Target, the three component ABC system middle component from Pseudomonadota: MLAREAQNVQNPALGAAVLWRFCCAFTESHPTSDAPRLPLLFLVLPIVLHKATAELLRRTRSTSGLRAYAAKFSDSTVSKQDLLLQIHERAIRWRRLSLQSIELASAGRLIYLSDAGEVIPLSRTKARALPDEVKQLLADAEKLGKWCGQLTLHEVTTTLKVRL

Starting antibody Fv, with heavy chain (HC) and light chain (LC) each numbered sequentially: VH: QVQLVQSGAEVRKPGASTKVSCKASGYTFTDHAMHWVRQAPGQGLEWMGIIKPDNGKTTYAQKLQGRVTMTRDTSTSTVYMELSSLRSEDTAVYYCAREEITPTRVILAFVYWGQGTLVTVSS VL: QSVLTQPSSVSGTPGQRVTISCSGSSSNIGANEVNWYQQLPGTAPKLLIYGNNKRYSGVPDRFSGSKSGTSASLAISGLQSEDEADYYCAAKDYSLYATVFGGGTKLTVL

Predicted complex (target, then binder):
């Protein structure tokens, strides 16, 4: 309860920063600097803010890509396959948190939502003097963004076995 | 007050190279990607590619791949487009162009254009 | 050969309404916003319409844009002699990883 209460106070602001860093890395990685589409953002917090999926993300080299990350769920016991399926369920369950984080990032002028559903990062200036745990979460978001920026939305959802 | 100022007109022979510059001012150079667009005399606009000034990464139009190189110098806020193995059909006005993405205004279209640089390829 | 298809020319008389069509595909206009540029002789293109139907700063109300499916249209009502120019549609294309343009339409004001 205490960790959840601290996470609830921090989650909309932390979620906004995580999503913002994801959009920055996606756009930087994308061949023509396109921004991610809104549905993709609903996968980010479920991966980055969940301990088990974040730990696997950290253990995957940045150069290995999203498919290498997804493969880590299928190369072991049944419990890791359940983790991959739970990303989809968590995206549904955490939809309100994702929306609140998007709204806060937009209100703070970190992102802009276009009429076509593009989530455009407006600033690349990183915050200074962050706790190490926060820096790691932002780095995790950037890694995921870099991978997804080189893939289509369909390729991402197929690789992670999710429906958006 | 965004300004994109390009280098002057050039005349080149077939087989040579040309390098056109675009000096940016009035904004943070590394925050915005730069595009190159060309227009042959009496013809339409053709997208050539994009450079990301913060890291130098590029993507080129497929038909120009292997002949075009885009670079930048962050110390002078300048991007360069070099086209090699020139042919007569490369005769065109070459433009640098930029979108408008700021906290107050987002326009995913070419708001800012350089004045254009005529490159003539003639035997 | 332009990726987006426009008529090569259109004409009208002062005060009339003209339209310029732009036809594309699911990978460009179908998925992405359409922009329109006006080009006067001897000048760089100028942004006219962005985001399918939004007028850029200083563009008169008589210019309007629309998009349906894989096609877009620029309409100019109350045509004036200064509207004589070349007009280009443009969109991003996610399969080509490029911005693609129409071939341009010369508008003549009779």

All structures and binding effects described here are computed predictions, not measurements.

## Candidate 1: LC A98I

LC A98I is a large predicted loss for binding, so the starting design remains the reference. The alanine, in CDR-L3, just grazes target T32; with isoleucine, the binder cannot be placed reliably on the target. A larger, branched side chain may fit poorly here.

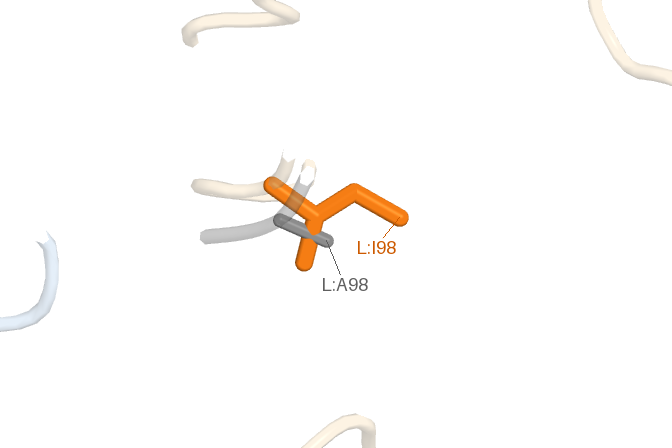
LC A98I, with the old side chain gray and the new one orange; target residues, blue in close-ups, are too distant to appear. These views use one predicted model apiece and draw its polar contacts as dashes; the text counts only contacts that most of the models share.

## Candidate 2: HC A33P

When HC A33P is introduced into the reference, predicted binding improves, and the swap is carried forward. Both alanine and proline at this CDR-H1 position only brush target S33, while HC K52 stops packing against that serine. The contacts do not explain the gain, though proline may steady the loop.

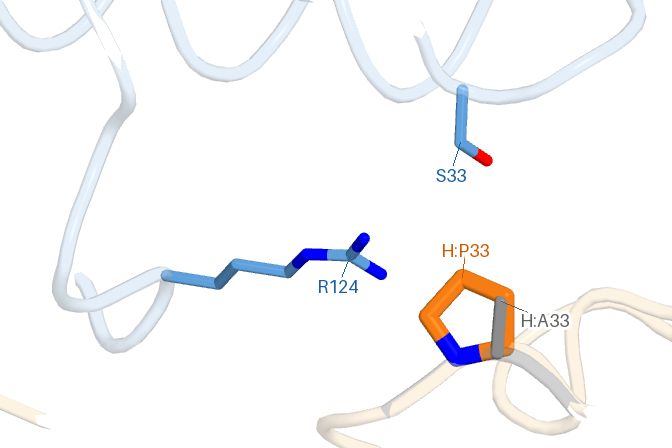
HC A33P with target S33 and R124.

## Candidate 3: HC E99Y, HC P103K, LC Y94S

Consider HC E99Y, HC P103K and LC Y94S together. Predicted affinity rises, and all three join the reference.

In CDR-H3, HC P103 makes a backbone hydrogen bond to target R109, whereas lysine only skims target R109, L122 and S123. HC 99 and LC 94 have no lasting target contact before or after. Elsewhere, LC K92 gains packing against target D34 and a salt bridge to target E118. The binder's more positive charge may suit these acidic residues, but no swap can be credited alone.

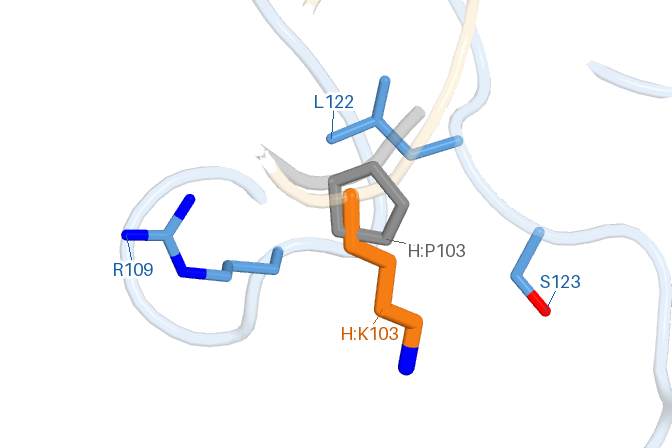
HC P103K with target R109, L122 and S123.

## Candidate 4: HC K52V, HC V106I, LC E33K

Relative to the reference, HC K52V, HC V106I and LC E33K together weaken the modelled association and are dropped.

In CDR-H2, HC K52 hydrogen-bonds to the backbone of target E28 and H30; valine merely rests against E28. Isoleucine at HC 106 keeps target Y112 but trades I120 for L122. Lysine at LC 33 removes a like-charge pairing with target E118, yet loosens the contact with target A116. HC W47, HC N55 and LC A31 also lose contacts. The missing HC K52 bonds are a plausible cause, though not an isolated one.

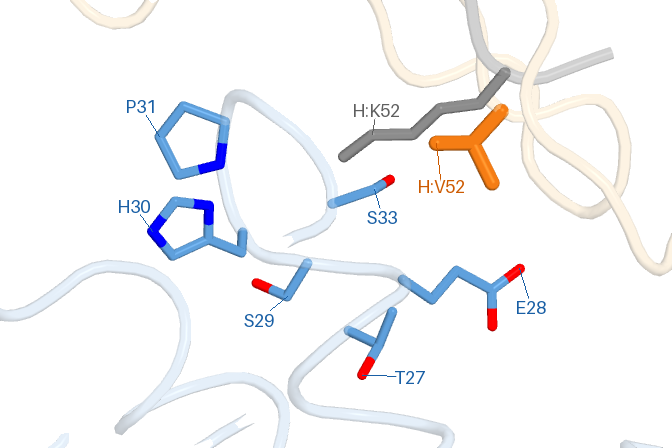
HC K52V with target T27 through P31 and S33.

## Candidate 5: LC A98L

LC A98L is predicted to make the binder less sticky toward the target and is not kept. Leucine loses alanine's light touch on target T32. LC E33 gains a hydrogen bond to the target D115 backbone, but LC Y97 comes off target P31 and HC V106 off target I120. As with isoleucine, branched bulk may disturb how the binder sits.

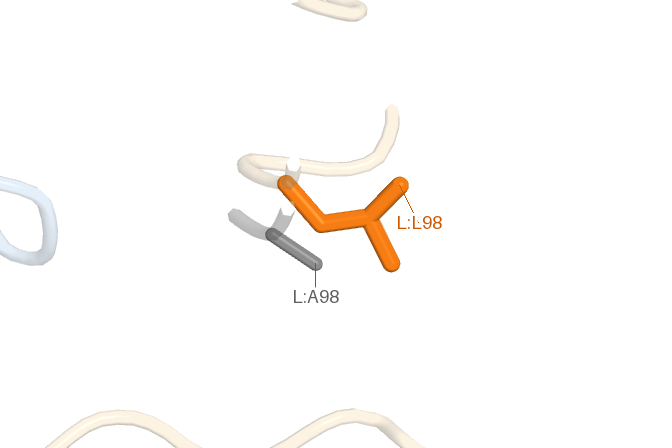
LC A98L, with no target residue near enough to draw.

## Candidate 6: LC A31P

LC A31P is binding-neutral in the prediction, and the reference stands. This CDR-L1 residue hydrogen-bonds to target R37 through its backbone, and proline preserves that bond, which probably explains the tolerance.

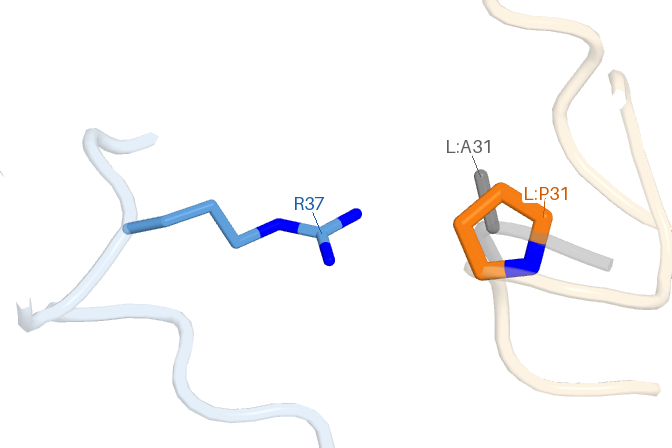
LC A31P with target R37.

## Candidate 7: HC I101F

When HC I101F enters the reference, computed binding weakens, so isoleucine stays. It packs against target I120 from CDR-H3, while phenylalanine makes only glancing contact. Both are hydrophobic, suggesting that shape matters here.

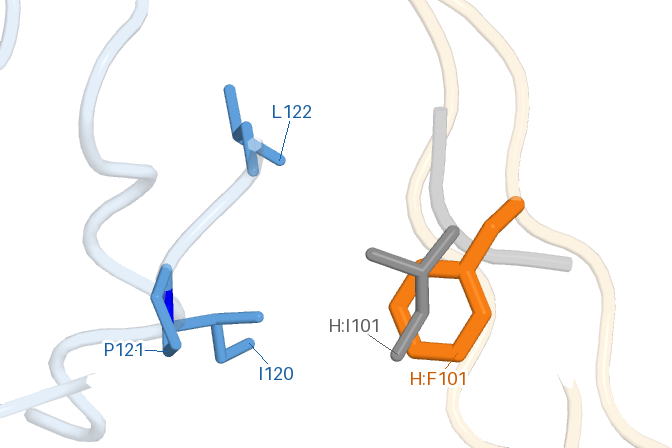
HC I101F with target I120, P121 and L122.

## Candidate 8: HC T30Y

Consider HC T30Y. Expected affinity is about level with the reference, and the swap is set aside. Neither residue engages the target steadily from this CDR-H1 position. The hydrogen bond from HC N55 to target E28 disappears at no evident cost.

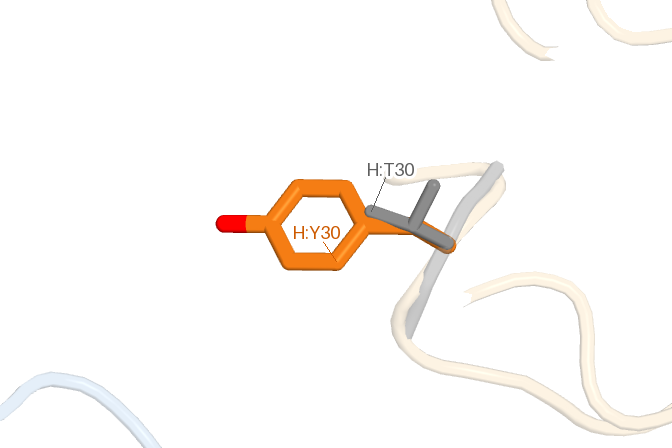
HC T30Y, with no target residue near enough to draw.

## Candidate 9: LC A31V

Relative to the reference, LC A31V leaves the predicted association essentially unaltered and is not adopted. Like proline, valine retains the backbone bond to target R37. A salt bridge appears between HC K57 and target E28 without apparent benefit.

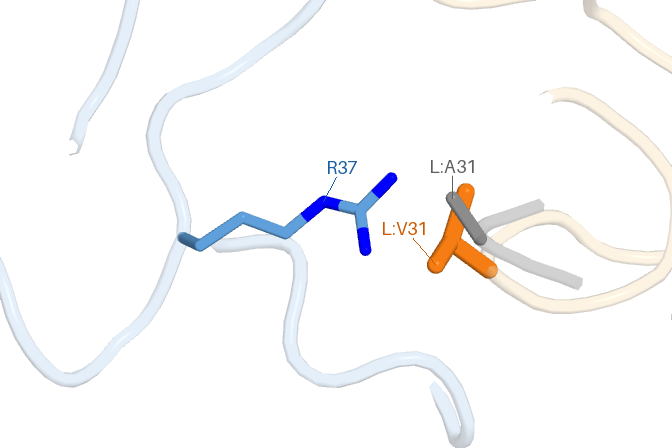
LC A31V with target R37.

## Candidate 10: HC D31E, HC N55H, LC A98M

Together, HC D31E, HC N55H and LC A98M render the modelled binder about as sticky as the reference, which stands.

HC 31 loses a faint contact with target R124. Histidine at HC 55 keeps the hydrogen bond to target E28 and adds packing against it. Methionine at LC 98 grazes target T32 as alanine does. Its flexible, unbranched chain may fit where isoleucine and leucine do not, although the other swaps could mask a cost.

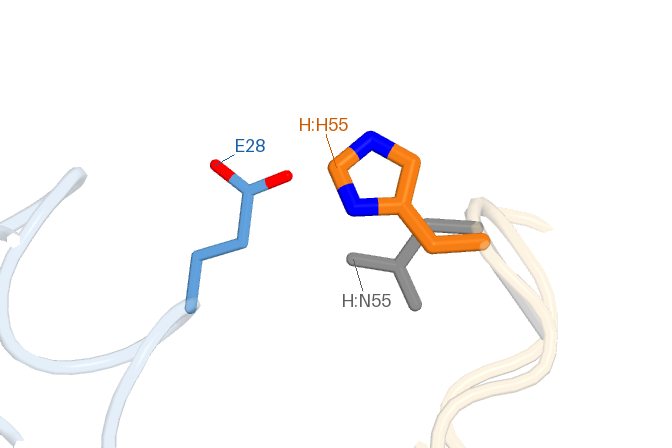
HC N55H with target E28.

## Candidate 11: HC I50W, HC N55Y, LC Y97S

The combination of HC I50W, HC N55Y and LC Y97S is a large loss for predicted binding and is discarded.

In CDR-H2, HC 50 moves its packing from target T32 to S33, and HC 55 loses hold of target E28. LC 97 leaves target H30 and P31 for T32. HC K52 also loses its bond to target H30, and HC I101 and V106 come away from target I120. Redistributing bulk around this target loop seems to shift the whole binder, but the swaps' effects cannot be separated.

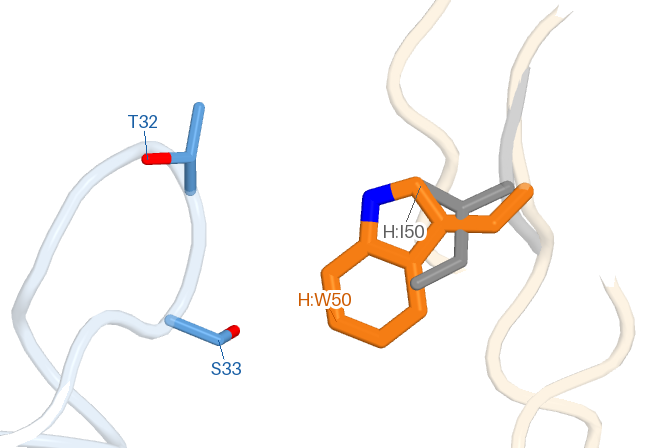
HC I50W with target T32 and S33, the old binder overlaid on the new pose.

## Candidate 12: HC T102I, HC K103R, HC L108Y

When HC T102I, HC K103R and HC L108Y are introduced into CDR-H3, predicted binding weakens, and none is kept.

HC 102 still only brushes target L122. Arginine at HC 103 replaces lysine's faint contacts with hydrogen bonds to the target G108 and R109 backbone, plus packing on R109. Tyrosine at HC 108 leaves target I120 to lie against E118 and bond to the target S33 backbone. HC V106 loses target I120 too, so the new polar contacts may not repay the lost hydrophobic packing.

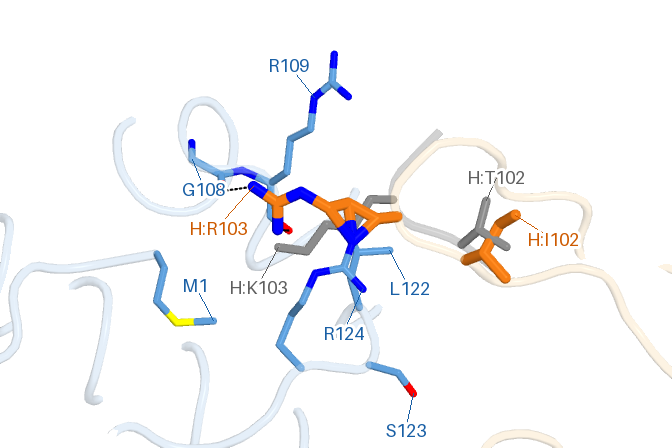
HC K103R and T102I with target M1, G108, R109 and L122 through R124.

## Candidate 13: HC T59W

Consider HC T59W. Computed affinity is neither clearly raised nor lowered, so threonine stays. Tryptophan at this CDR-H2 position still packs against target P31 and T32 but gives up the hydrogen bond to the P31 backbone. LC K92 loses its packing on target D34, while LC E33 gains a bond to the target D115 backbone. These changes may roughly cancel.

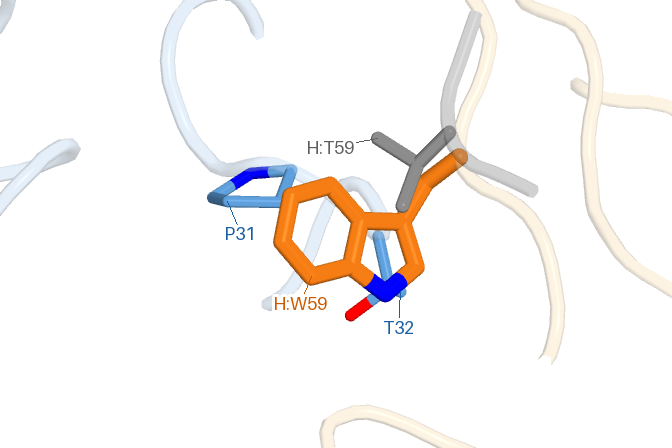
HC T59W with target P31 and T32.

## Candidate 14: LC Y97L

Relative to the reference, LC Y97L makes no real difference to the modelled association and is not adopted. Leucine keeps tyrosine's contact with target P31 but not H30, and HC N55 loses its bond to target E28. A hydrophobic side chain against P31 may be enough.

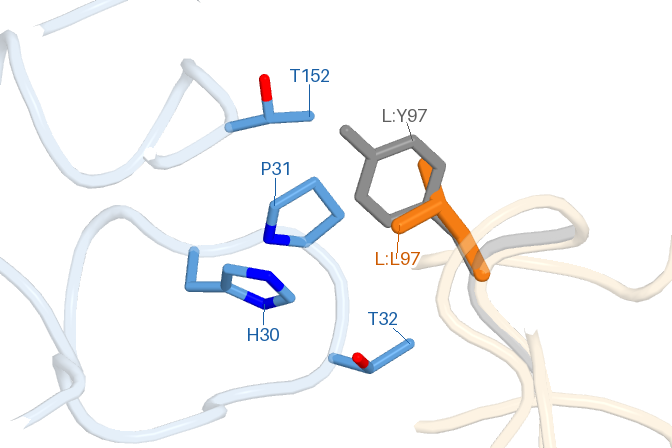
LC Y97L with target H30, P31, T32 and T152.

## Candidate 15: LC K92L

LC K92L is predicted to render the binder far less sticky, and lysine is retained. From CDR-L3, it forms salt bridges with target D34 and E118; with leucine, no dependable bound arrangement emerges. Leucine cannot pair with either carboxylate, which suggests that the positive charge anchors the interface.

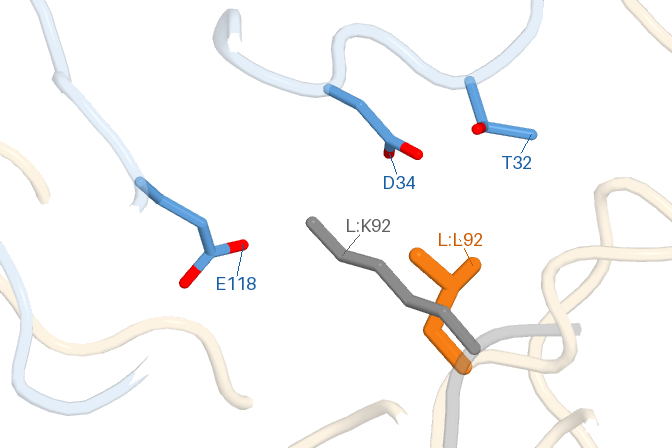
LC K92L with target T32, D34 and E118.

## What the predictions favor

The best design is candidate 3, carrying HC A33P, HC E99Y, HC P103K and LC Y94S. It is predicted to bind far better than the start, with a confidently modelled interface.

Final sequence: VH: QVQLVQSGAEVRKPGASTKVSCKASGYTFTDHPMHWVRQAPGQGLEWMGIIKPDNGKTTYAQKLQGRVTMTRDTSTSTVYMELSSLRSEDTAVYYCARYEITKTRVILAFVYWGQGTLVTVSS VL: QSVLTQPSSVSGTPGQRVTISCSGSSSNIGANEVNWYQQLPGTAPKLLIYGNNKRYSGVPDRFSGSKSGTSASLAISGLQSEDEADYYCAAKDSSLYATVFGGGTKLTVL

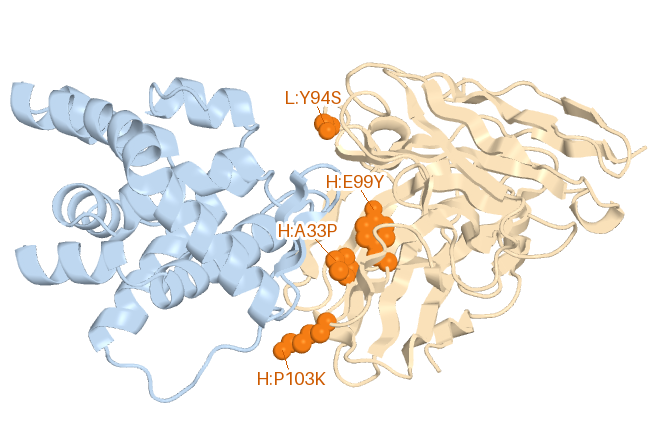
The final complex, with the target pale blue, the binder pale orange and the changed side chains as orange spheres.

The predictions favor a positive side chain at LC 92, facing target D34 and E118, and aliphatic residues at HC 101, 106 and 108 against the target strand residues I120 and Y112. Single swaps support LC K92 and HC I101; the case for HC V106 and L108 rests on combined swaps.

Along target E28 to S33, the favored arrangement has HC K52 bonding to the backbone, HC W47 and I50 against T32, and tyrosine or leucine at LC 97 against P31. Proline is preferred to alanine at HC 33. LC 31 reaches target R37 through its backbone and accepts alanine, proline or valine.

The predictions argue against removing the LC K92 charge, placing isoleucine or leucine at LC 98, or putting phenylalanine at HC 101. More tentatively, they disfavor reshaping several contacts around target T32 at once, or trading packing on target I120 for extra hydrogen bonds.